Mutations in a nanobody designed against FliG

The target was the flagellar motor switch protein FliG from Spirochaeta thermophila.

Target sequence: MKARIPHERILKEARRLDPVSLHNILMRTPDAEIAIPLLFMGEAEQRFLLSVLSEEKAARIRALMGRLQRVKIPYEMYSEVVKNLLIRLQGGRPPDVGTYYRPGIPRG

Starting nanobody, numbered sequentially: QVQLQESGGGLVQAGGSLRLSCAASGHTFSLLMMGWFRQAPGKEREFVGAINWISGSASYADSVKDRFTISRDNAKNTVYLEMNNLKPEDTAVYYCAASKAFRILASDPSDYDYWGQGTQVTVSS

Predicted starting complex, target first:
């Protein structure tokens, strides 16, 4: 089976939602659960998702992405965070952020 | 386990171009990052560039920026290093490396879990 590109799935789901629904979902999403997937997207895709958020939340996520320069992101963390964001965009509720907390990643 | 095999090295005249390949095999599904390093005789291993395995976004050392391009072929689990406007100081053994983790600052060899055996690139003046 051909490997799927996870950020394309996130972007596909995000583009299907009306702007208000997308805004509300992303505003309820913990900053790290947006920031980590953004590291695996292109600049245009990052700009799109950040533009959906309030200025305050977008600024926090940009700052967190900068702090992630000092952090090693294991595949397991990446995989879980992407899966959980997809669940949120599809109208579900993923496990609590604390279930996959790892050292060196700010939790707020 | 992941195995990496470089190819495409050789002798080229200054100003010329060369494309290296790094084929990954084995348990490649968990890779997040691949990098290129080089080592000239008597020198320490030097970072050349790296690619985010997922997004395809690449970063480069200043010494090769604008001359080298890293790209990926998802279907072949292969990363390429296109080297243009080659200079004698680019002469080295080139290694590809891979990691099951991602770092924005990808230049530290200790962050890479798997290494190829290397391919020689020689640039004549």
């Amino acid at each position: 089976m051909k490997a799927r590109i996870p950020h394309e799935r996130i972007l596909k789901e995000a583009r299907r939602l009306d702007p208000v629904s997308l805004h509300n979902i992303l505003m309820r999403t913990p900053d790290a659960e947006i920031a980590i997937p953004l590291l695996f997207m292109g600049e245009a895709e990052q700009r799109f998702l950040l533009s959906v958020l309030s200025e305050e939340k977008a600024a926090r996520i940009r700052a967190l992405m900068g702090r992630l320069q000092r952090v090693k992101i294991p595949y397991e963390m990446y995989s879980e965070v992407v899966k959980n964001l997809l669940i949120r965009l599809q109208g579900g509720r993923p496990p609590d952020v604390g279930t996959y907390y790892r050292p060196g990643i700010p939790r707020g | 386990q992941v195995q990496l095999q470089e190819s495409g090295g050789g002798l080229v005249q200054a100003g010329g171009s060369l494309r290296l390949s790094c084929a990954a095999s084995g348990h490649t599904f968990s890779l997040l990052m691949m990098g290129w390093f080089r080592q000239a005789p008597g020198k320490e291993r030097e970072f050349v560039g790296a690619i985010n395995w997922i997004s395809g976004s690449a970063s480069y050392a200043d010494s090769v920026k604008d001359r080298f391009t890293i790209s990926r072929d998802n279907a072949k689990n292969t990363v390429y290093l296109e080297m243009n406007n080659l200079k004698p100081e680019d002469t080295a053994v080139y290694y590809c490396a891979a990691s099951k983790a991602f770092r924005i600052l990808a230049s530290d060899p200790s962050d890479y879990d798997y290494w190829g055996q290397g391919t020689q690139v020689t640039v004549s003046s």

All structures and changes in binding were computed, not measured.

The first variant carried I104F in the nanobody's CDR3, where isoleucine lay against target Q69. It ranked higher and became the parent sequence. Phenylalanine kept that contact and also reached target L39, suggesting that the larger ring bridged to a hydrophobic surface that isoleucine missed.

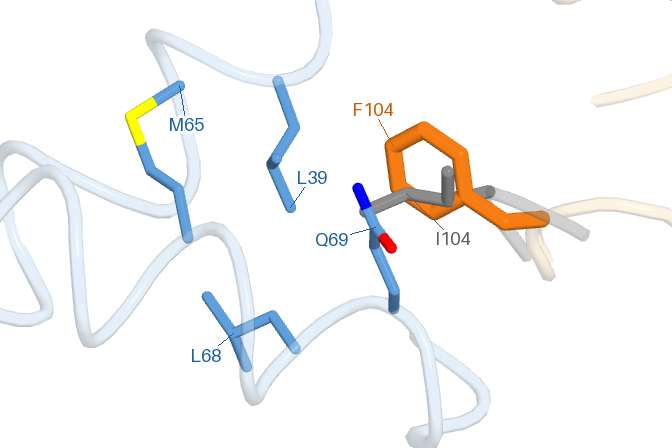
I104F near target L39, M65, L68 and Q69, with the old side chain gray, the new one orange and target residues blue. Throughout, dashed lines are the polar contacts of just the one model drawn; the text counts only contacts that most of the models share.

K100V/F104S replaced that ring along with CDR3's K100, which shared a backbone hydrogen bond with target Y75. The variant ranked far lower and could not be placed reliably on the target. Serine offered little to cover L39, although valine might also have disturbed the loop.

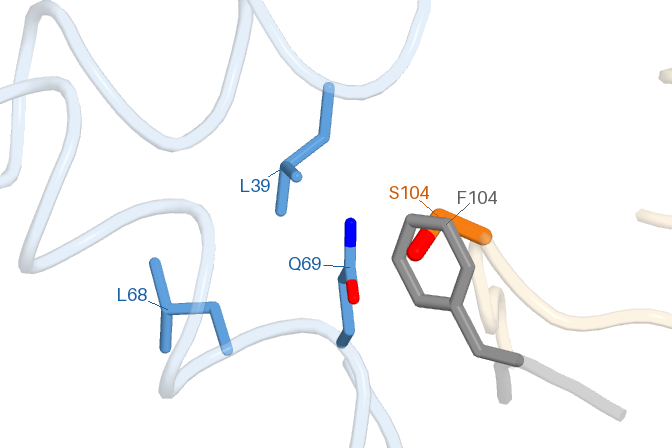
F104S with target L39, L68 and Q69.

F102W enlarged a CDR3 residue that touched target F40 and hydrogen-bonded, backbone to backbone, with target I73. Predicted binding was essentially unchanged, and the parent sequence was retained. Tryptophan kept both interactions and added packing against target L39 and I73, so the site apparently had room for a larger ring without rewarding it.

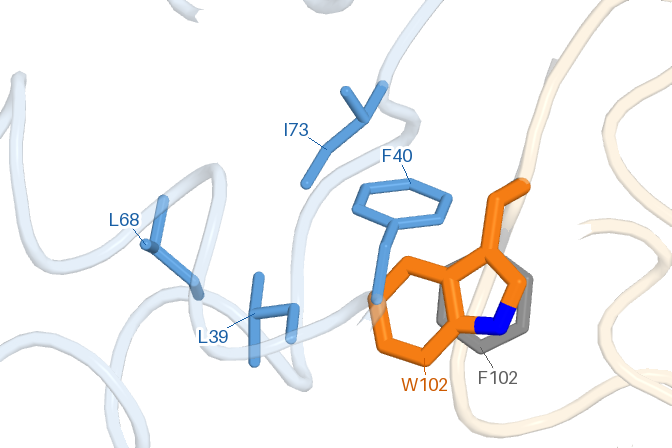
F102W with target L39, F40, L68 and I73.

In CDR2, N52D altered an asparagine resting against target F40. This was predicted to impair binding severely. Aspartate still touched F40, so the contacts did not explain the loss; a negative charge may have been costly beside this hydrophobic surface.

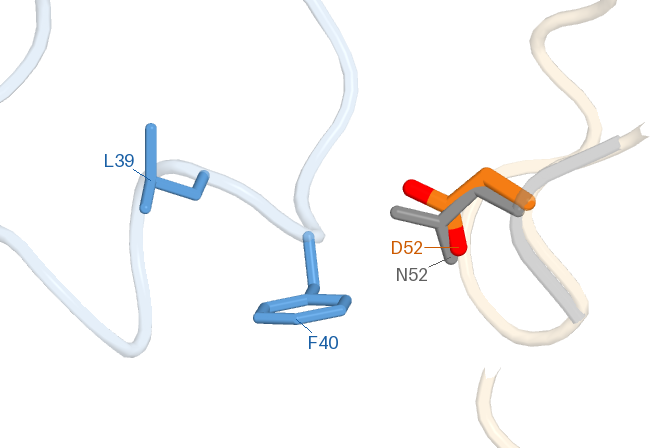
N52D beside target L39 and F40.

L32M/F102R changed both neighbors of target F40 at these positions, with CDR1's L32 also touching target Y75 and Y78. The modelled interface deteriorated sharply, leaving no dependable binding geometry. Arginine plausibly suited the aromatic patch poorly, but its effect could not be separated from methionine's.

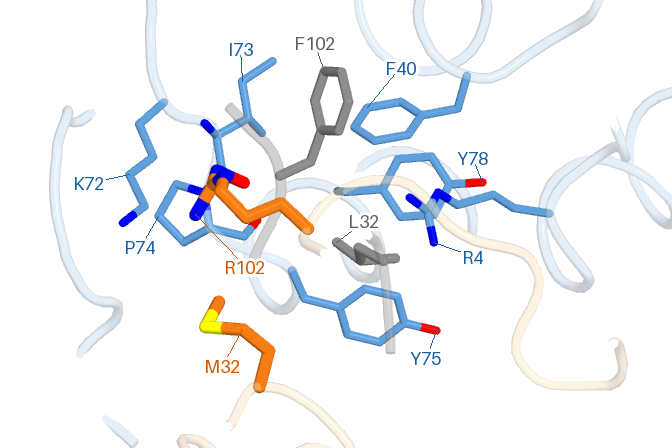
F102R and L32M with target R4, F40, K72, I73, P74, Y75 and Y78.

N52V/A101L substituted the asparagine beside target F40 and a CDR3 alanine lying against target K72. It ranked far below the parent sequence, and its position on the target was uncertain. Either the loss of the polar amide or crowding by leucine could have been responsible.

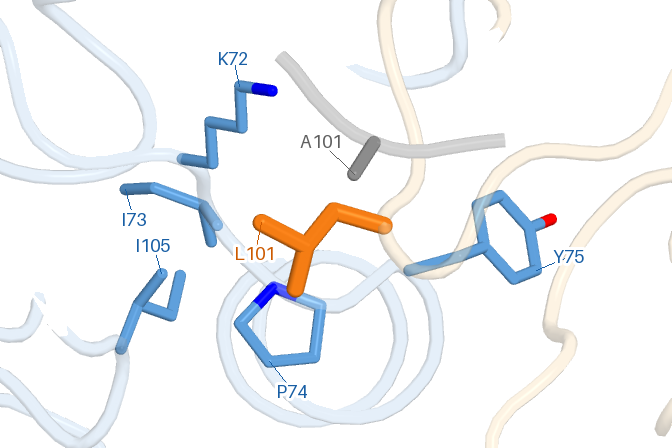
A101L with target K72, I73, P74, Y75 and I105.

S55D/K100P altered a CDR2 serine touching target F40 and M41, and the lysine bonded to the backbone of target Y75. Predicted binding was greatly impaired, and no clear complex emerged. Aspartate brought charge toward nonpolar residues, while proline lacks a backbone NH and restricts loop shape; either might have mattered.

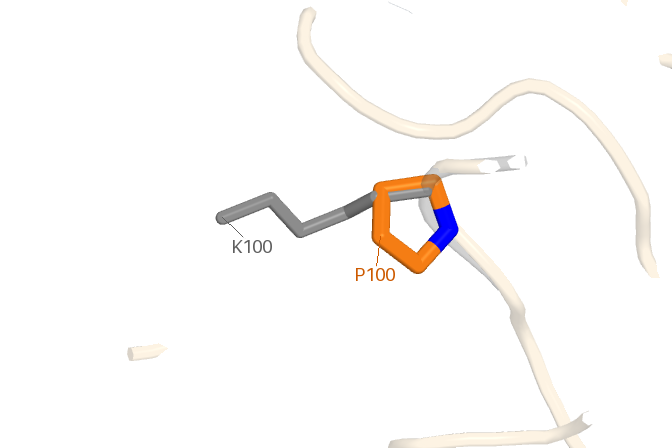
K100P, with the variant overlaid on the earlier design's pose and no target residue near enough to draw.

S30V/L105D changed a CDR1 serine against target Y75 and a CDR3 leucine with no consistent target contact. The modelled interface improved, and both mutations entered the parent sequence. Valine stayed against Y75, while aspartate only grazed target Q69. Better nonpolar packing on the tyrosine was plausible, but neither mutation was tested alone.

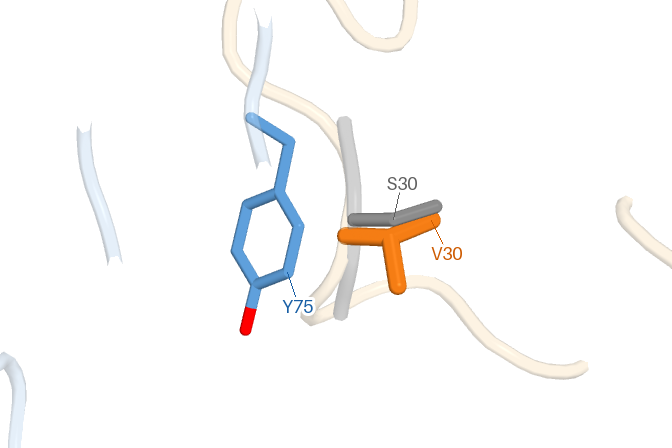
S30V beside target Y75.

V30R/A101G replaced that valine and the alanine next to target K72. The variant ranked lower. Arginine still met target Y75, but glycine only brushed target residues K72 through Y75. Binder D111 traded its salt bridge with K72 for packing and a backbone hydrogen bond, and binder R103 gained contact with target V71. These shifts suggested a less favorable seating of CDR3, attributable to neither mutation individually.

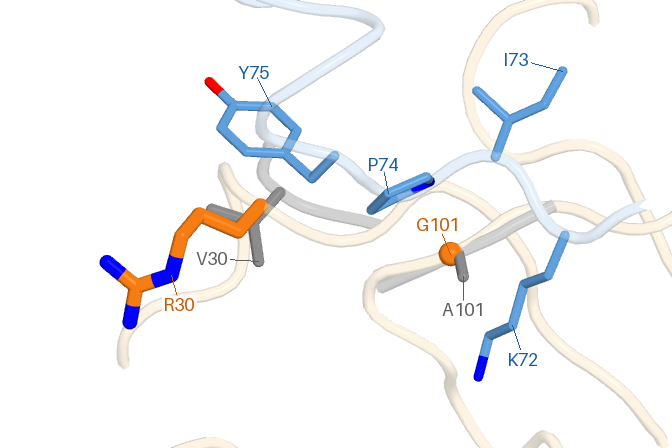
A101G and V30R with target K72, I73, P74 and Y75.

K100R/F104V exchanged the lysine bonded to target Y75 and the ring spanning target L39 and Q69. The pair was predicted to impair binding. Arginine kept the backbone bond and added a salt bridge to target E76, whereas valine retained only Q69. The new charge pair apparently did not make up for the lost L39 contact.

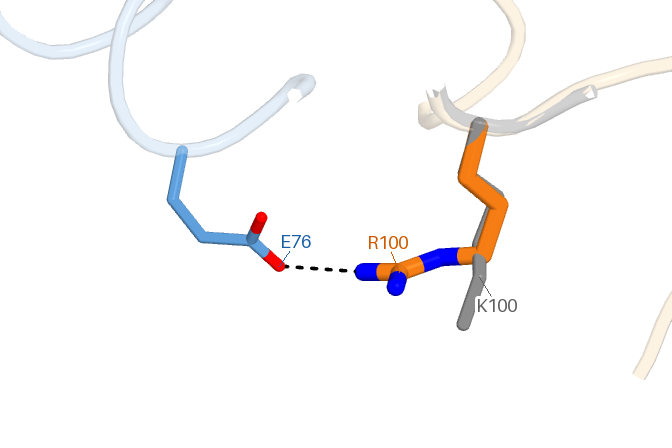
K100R with target E76.

S55D/F102L changed the serine beside target F40 and M41 and the phenylalanine beside target F40 and I73. The result ranked much lower, with no trustworthy placement. Added charge and the loss of a ring could each have weakened packing around F40.

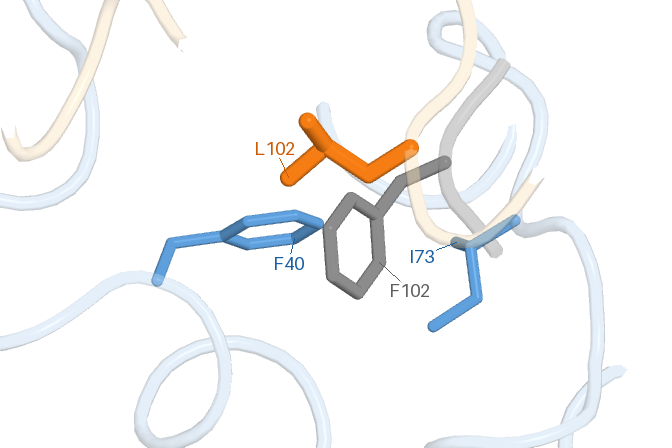
F102L with target F40 and I73.

V30S/L32P restored the original serine beside target Y75 and replaced the leucine touching target F40, Y75 and Y78. The modelled interface deteriorated markedly. Both new residues contacted Y75, as binder I54 now did, but position 32 lost F40 and Y78. Proline probably could not span the aromatic cluster, though the reversion may have contributed.

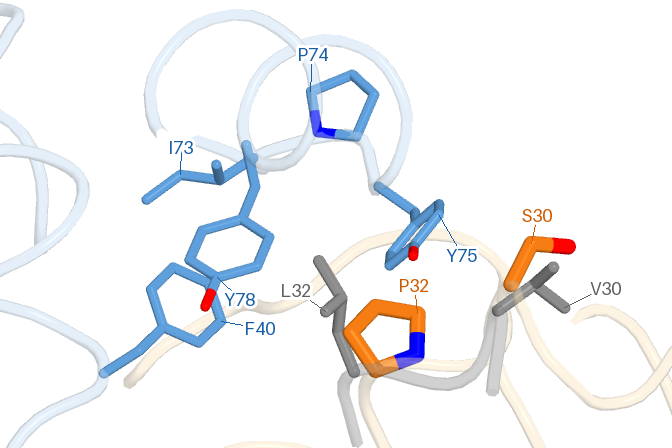
L32P and V30S with target F40, I73, P74, Y75 and Y78.

N52Y replaced an asparagine that, in the current parent sequence, both touched target F40 and hydrogen-bonded to the backbone of target L39. It ranked far lower and gave no reliable complex. Together with the aspartate result, this suggested a need for a compact, neutral hydrogen-bond donor.

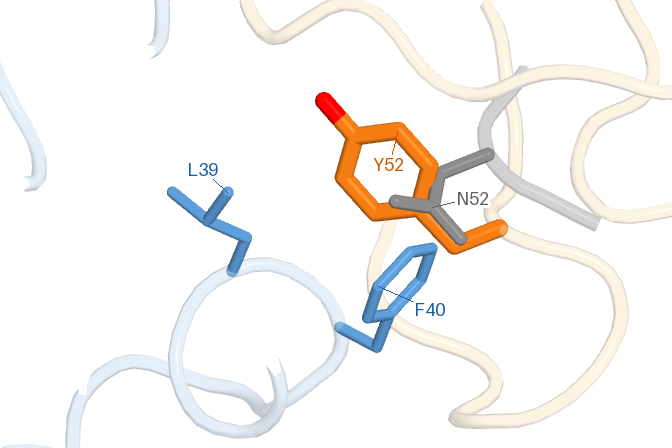
N52Y beside target L39 and F40.

R103G removed a CDR3 side chain lying along target K72. A large loss of binding was predicted. Glycine only skimmed target residues Q69 through K72, and binder F104 lost its packing against target L39 and Q69. Arginine may therefore have helped hold the neighboring ring in place.

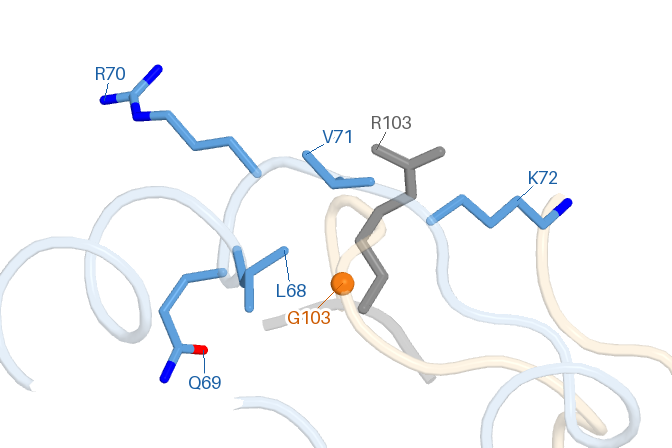
R103G with target L68, Q69, R70, V71 and K72.

R103W put an aromatic ring in place of the same arginine beside target K72. This variant also ranked far lower. Tryptophan still touched K72, leaving the loss unexplained by contacts, but bulk alone was evidently no substitute for arginine's flexible, charged chain.

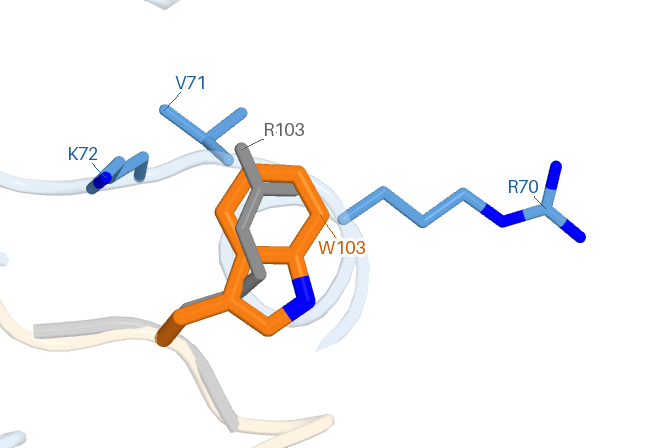
R103W with target R70, V71 and K72.

F104L replaced the ring against target L39 and Q69 with a branched aliphatic side chain. The modelled interface deteriorated substantially. Leucine kept Q69 but missed L39, as isoleucine and valine had, supporting the inference that the ring's reach mattered more than hydrophobicity alone.

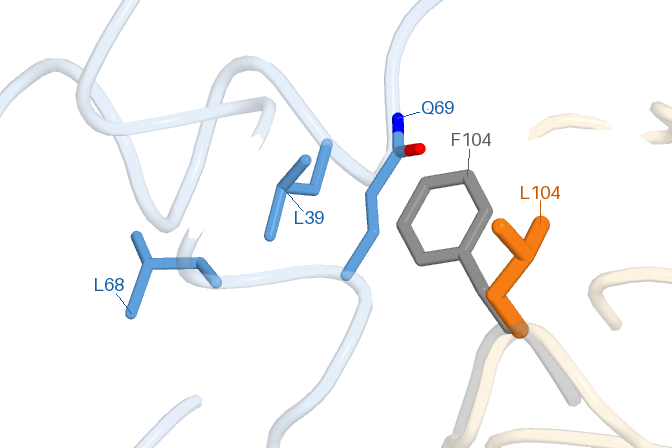
F104L with target L39, L68 and Q69.

K100R/F104M again changed the lysine bonded to target Y75 and the phenylalanine against target L39 and Q69. It ranked below the parent sequence. Arginine preserved the backbone bond and paired with target E76, while methionine touched only Q69. Both K100R variants lost less than F104L, hinting at partial compensation, although K100R was never isolated.

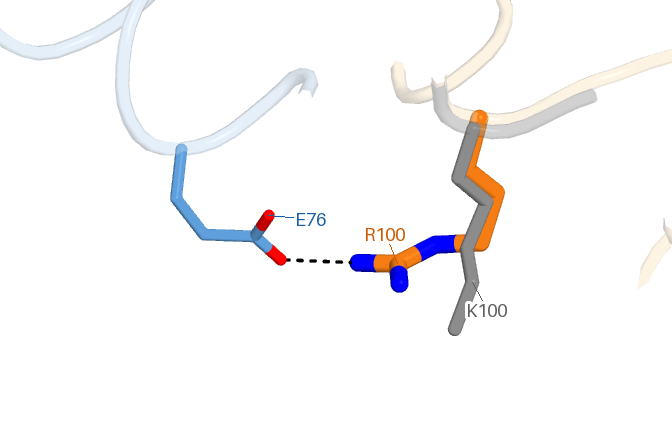
K100R beside target E76.

R103D/D111S altered two CDR3 partners of target K72, the arginine alongside it and the aspartate forming a salt bridge with it. Binding was predicted to be strongly impaired, and the binder's placement was unresolved. Serine could not maintain the salt bridge, and relocating the negative charge to position 103 apparently did not compensate.

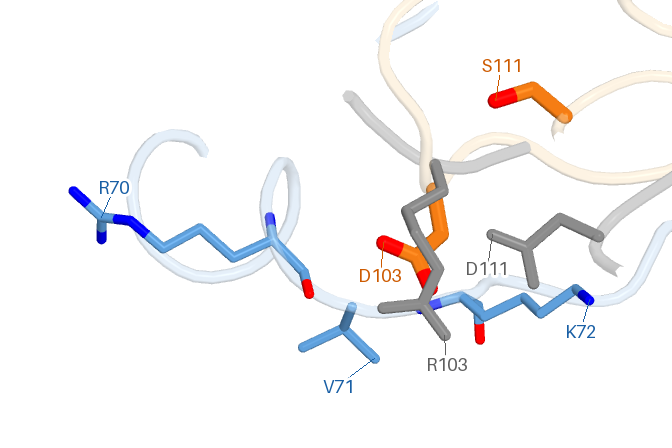
R103D and D111S with target R70, V71 and K72.

F29D/M33Q changed two CDR1 residues, a phenylalanine that only grazed target Y75 and a methionine without persistent target contact. The variant ranked higher and became the parent sequence. Aspartate remained marginal to Y75 and glutamine made no lasting contact, so the interface offered no explanation; an indirect effect on loop shape was possible.

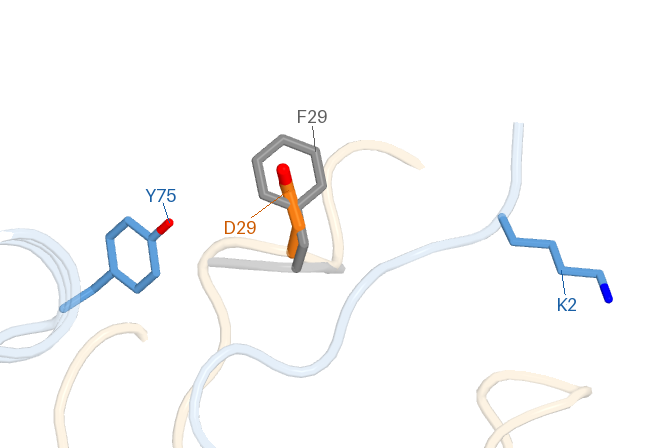
F29D with target K2 and Y75.

The best design overall carried F29D/S30V/M33Q/I104F/L105D. It ranked far higher than the starting nanobody, and its interface was predicted with confidence.

Final sequence: QVQLQESGGGLVQAGGSLRLSCAASGHTDVLLQMGWFRQAPGKEREFVGAINWISGSASYADSVKDRFTISRDNAKNTVYLEMNNLKPEDTAVYYCAASKAFRFDASDPSDYDYWGQGTQVTVSS

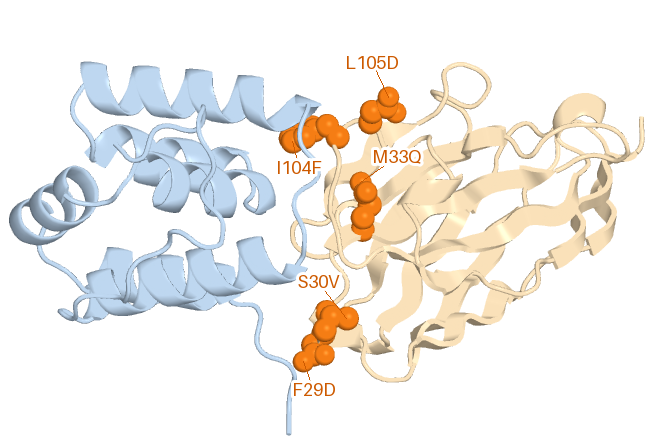
The final complex, with the target pale blue, the binder pale orange and side chains differing from the start as orange spheres.

The predictions favored a binder that covered the target's aromatic F40, Y75 and Y78 while running CDR3 along target Q69 through Y75. Binder L32 spanned all three rings, V30 lay against Y75, and I54 and a small, neutral S55 adjoined F40. Position 52 favored asparagine, able to bond to the backbone of target L39. Position 102 accepted phenylalanine or tryptophan, and position 104 favored phenylalanine, the only residue tried there that reached L39. Backbone bonds from binder 100 and 102 to target Y75 and I73 secured CDR3, while binder A101, R103 and the acidic D111 surrounded target K72.

The predictions argued against aspartate or tyrosine at binder position 52, glycine or tryptophan at 103, and aliphatic residues at 104. Less certainly, because the mutations came in pairs, they disfavored proline at 32 or 100, aspartate at 55, nonaromatic residues at 102, changes to A101 and removal of the charge at 111. New polar residues were accommodated at binder positions 29, 33 and 105, which had little or no contact with the target.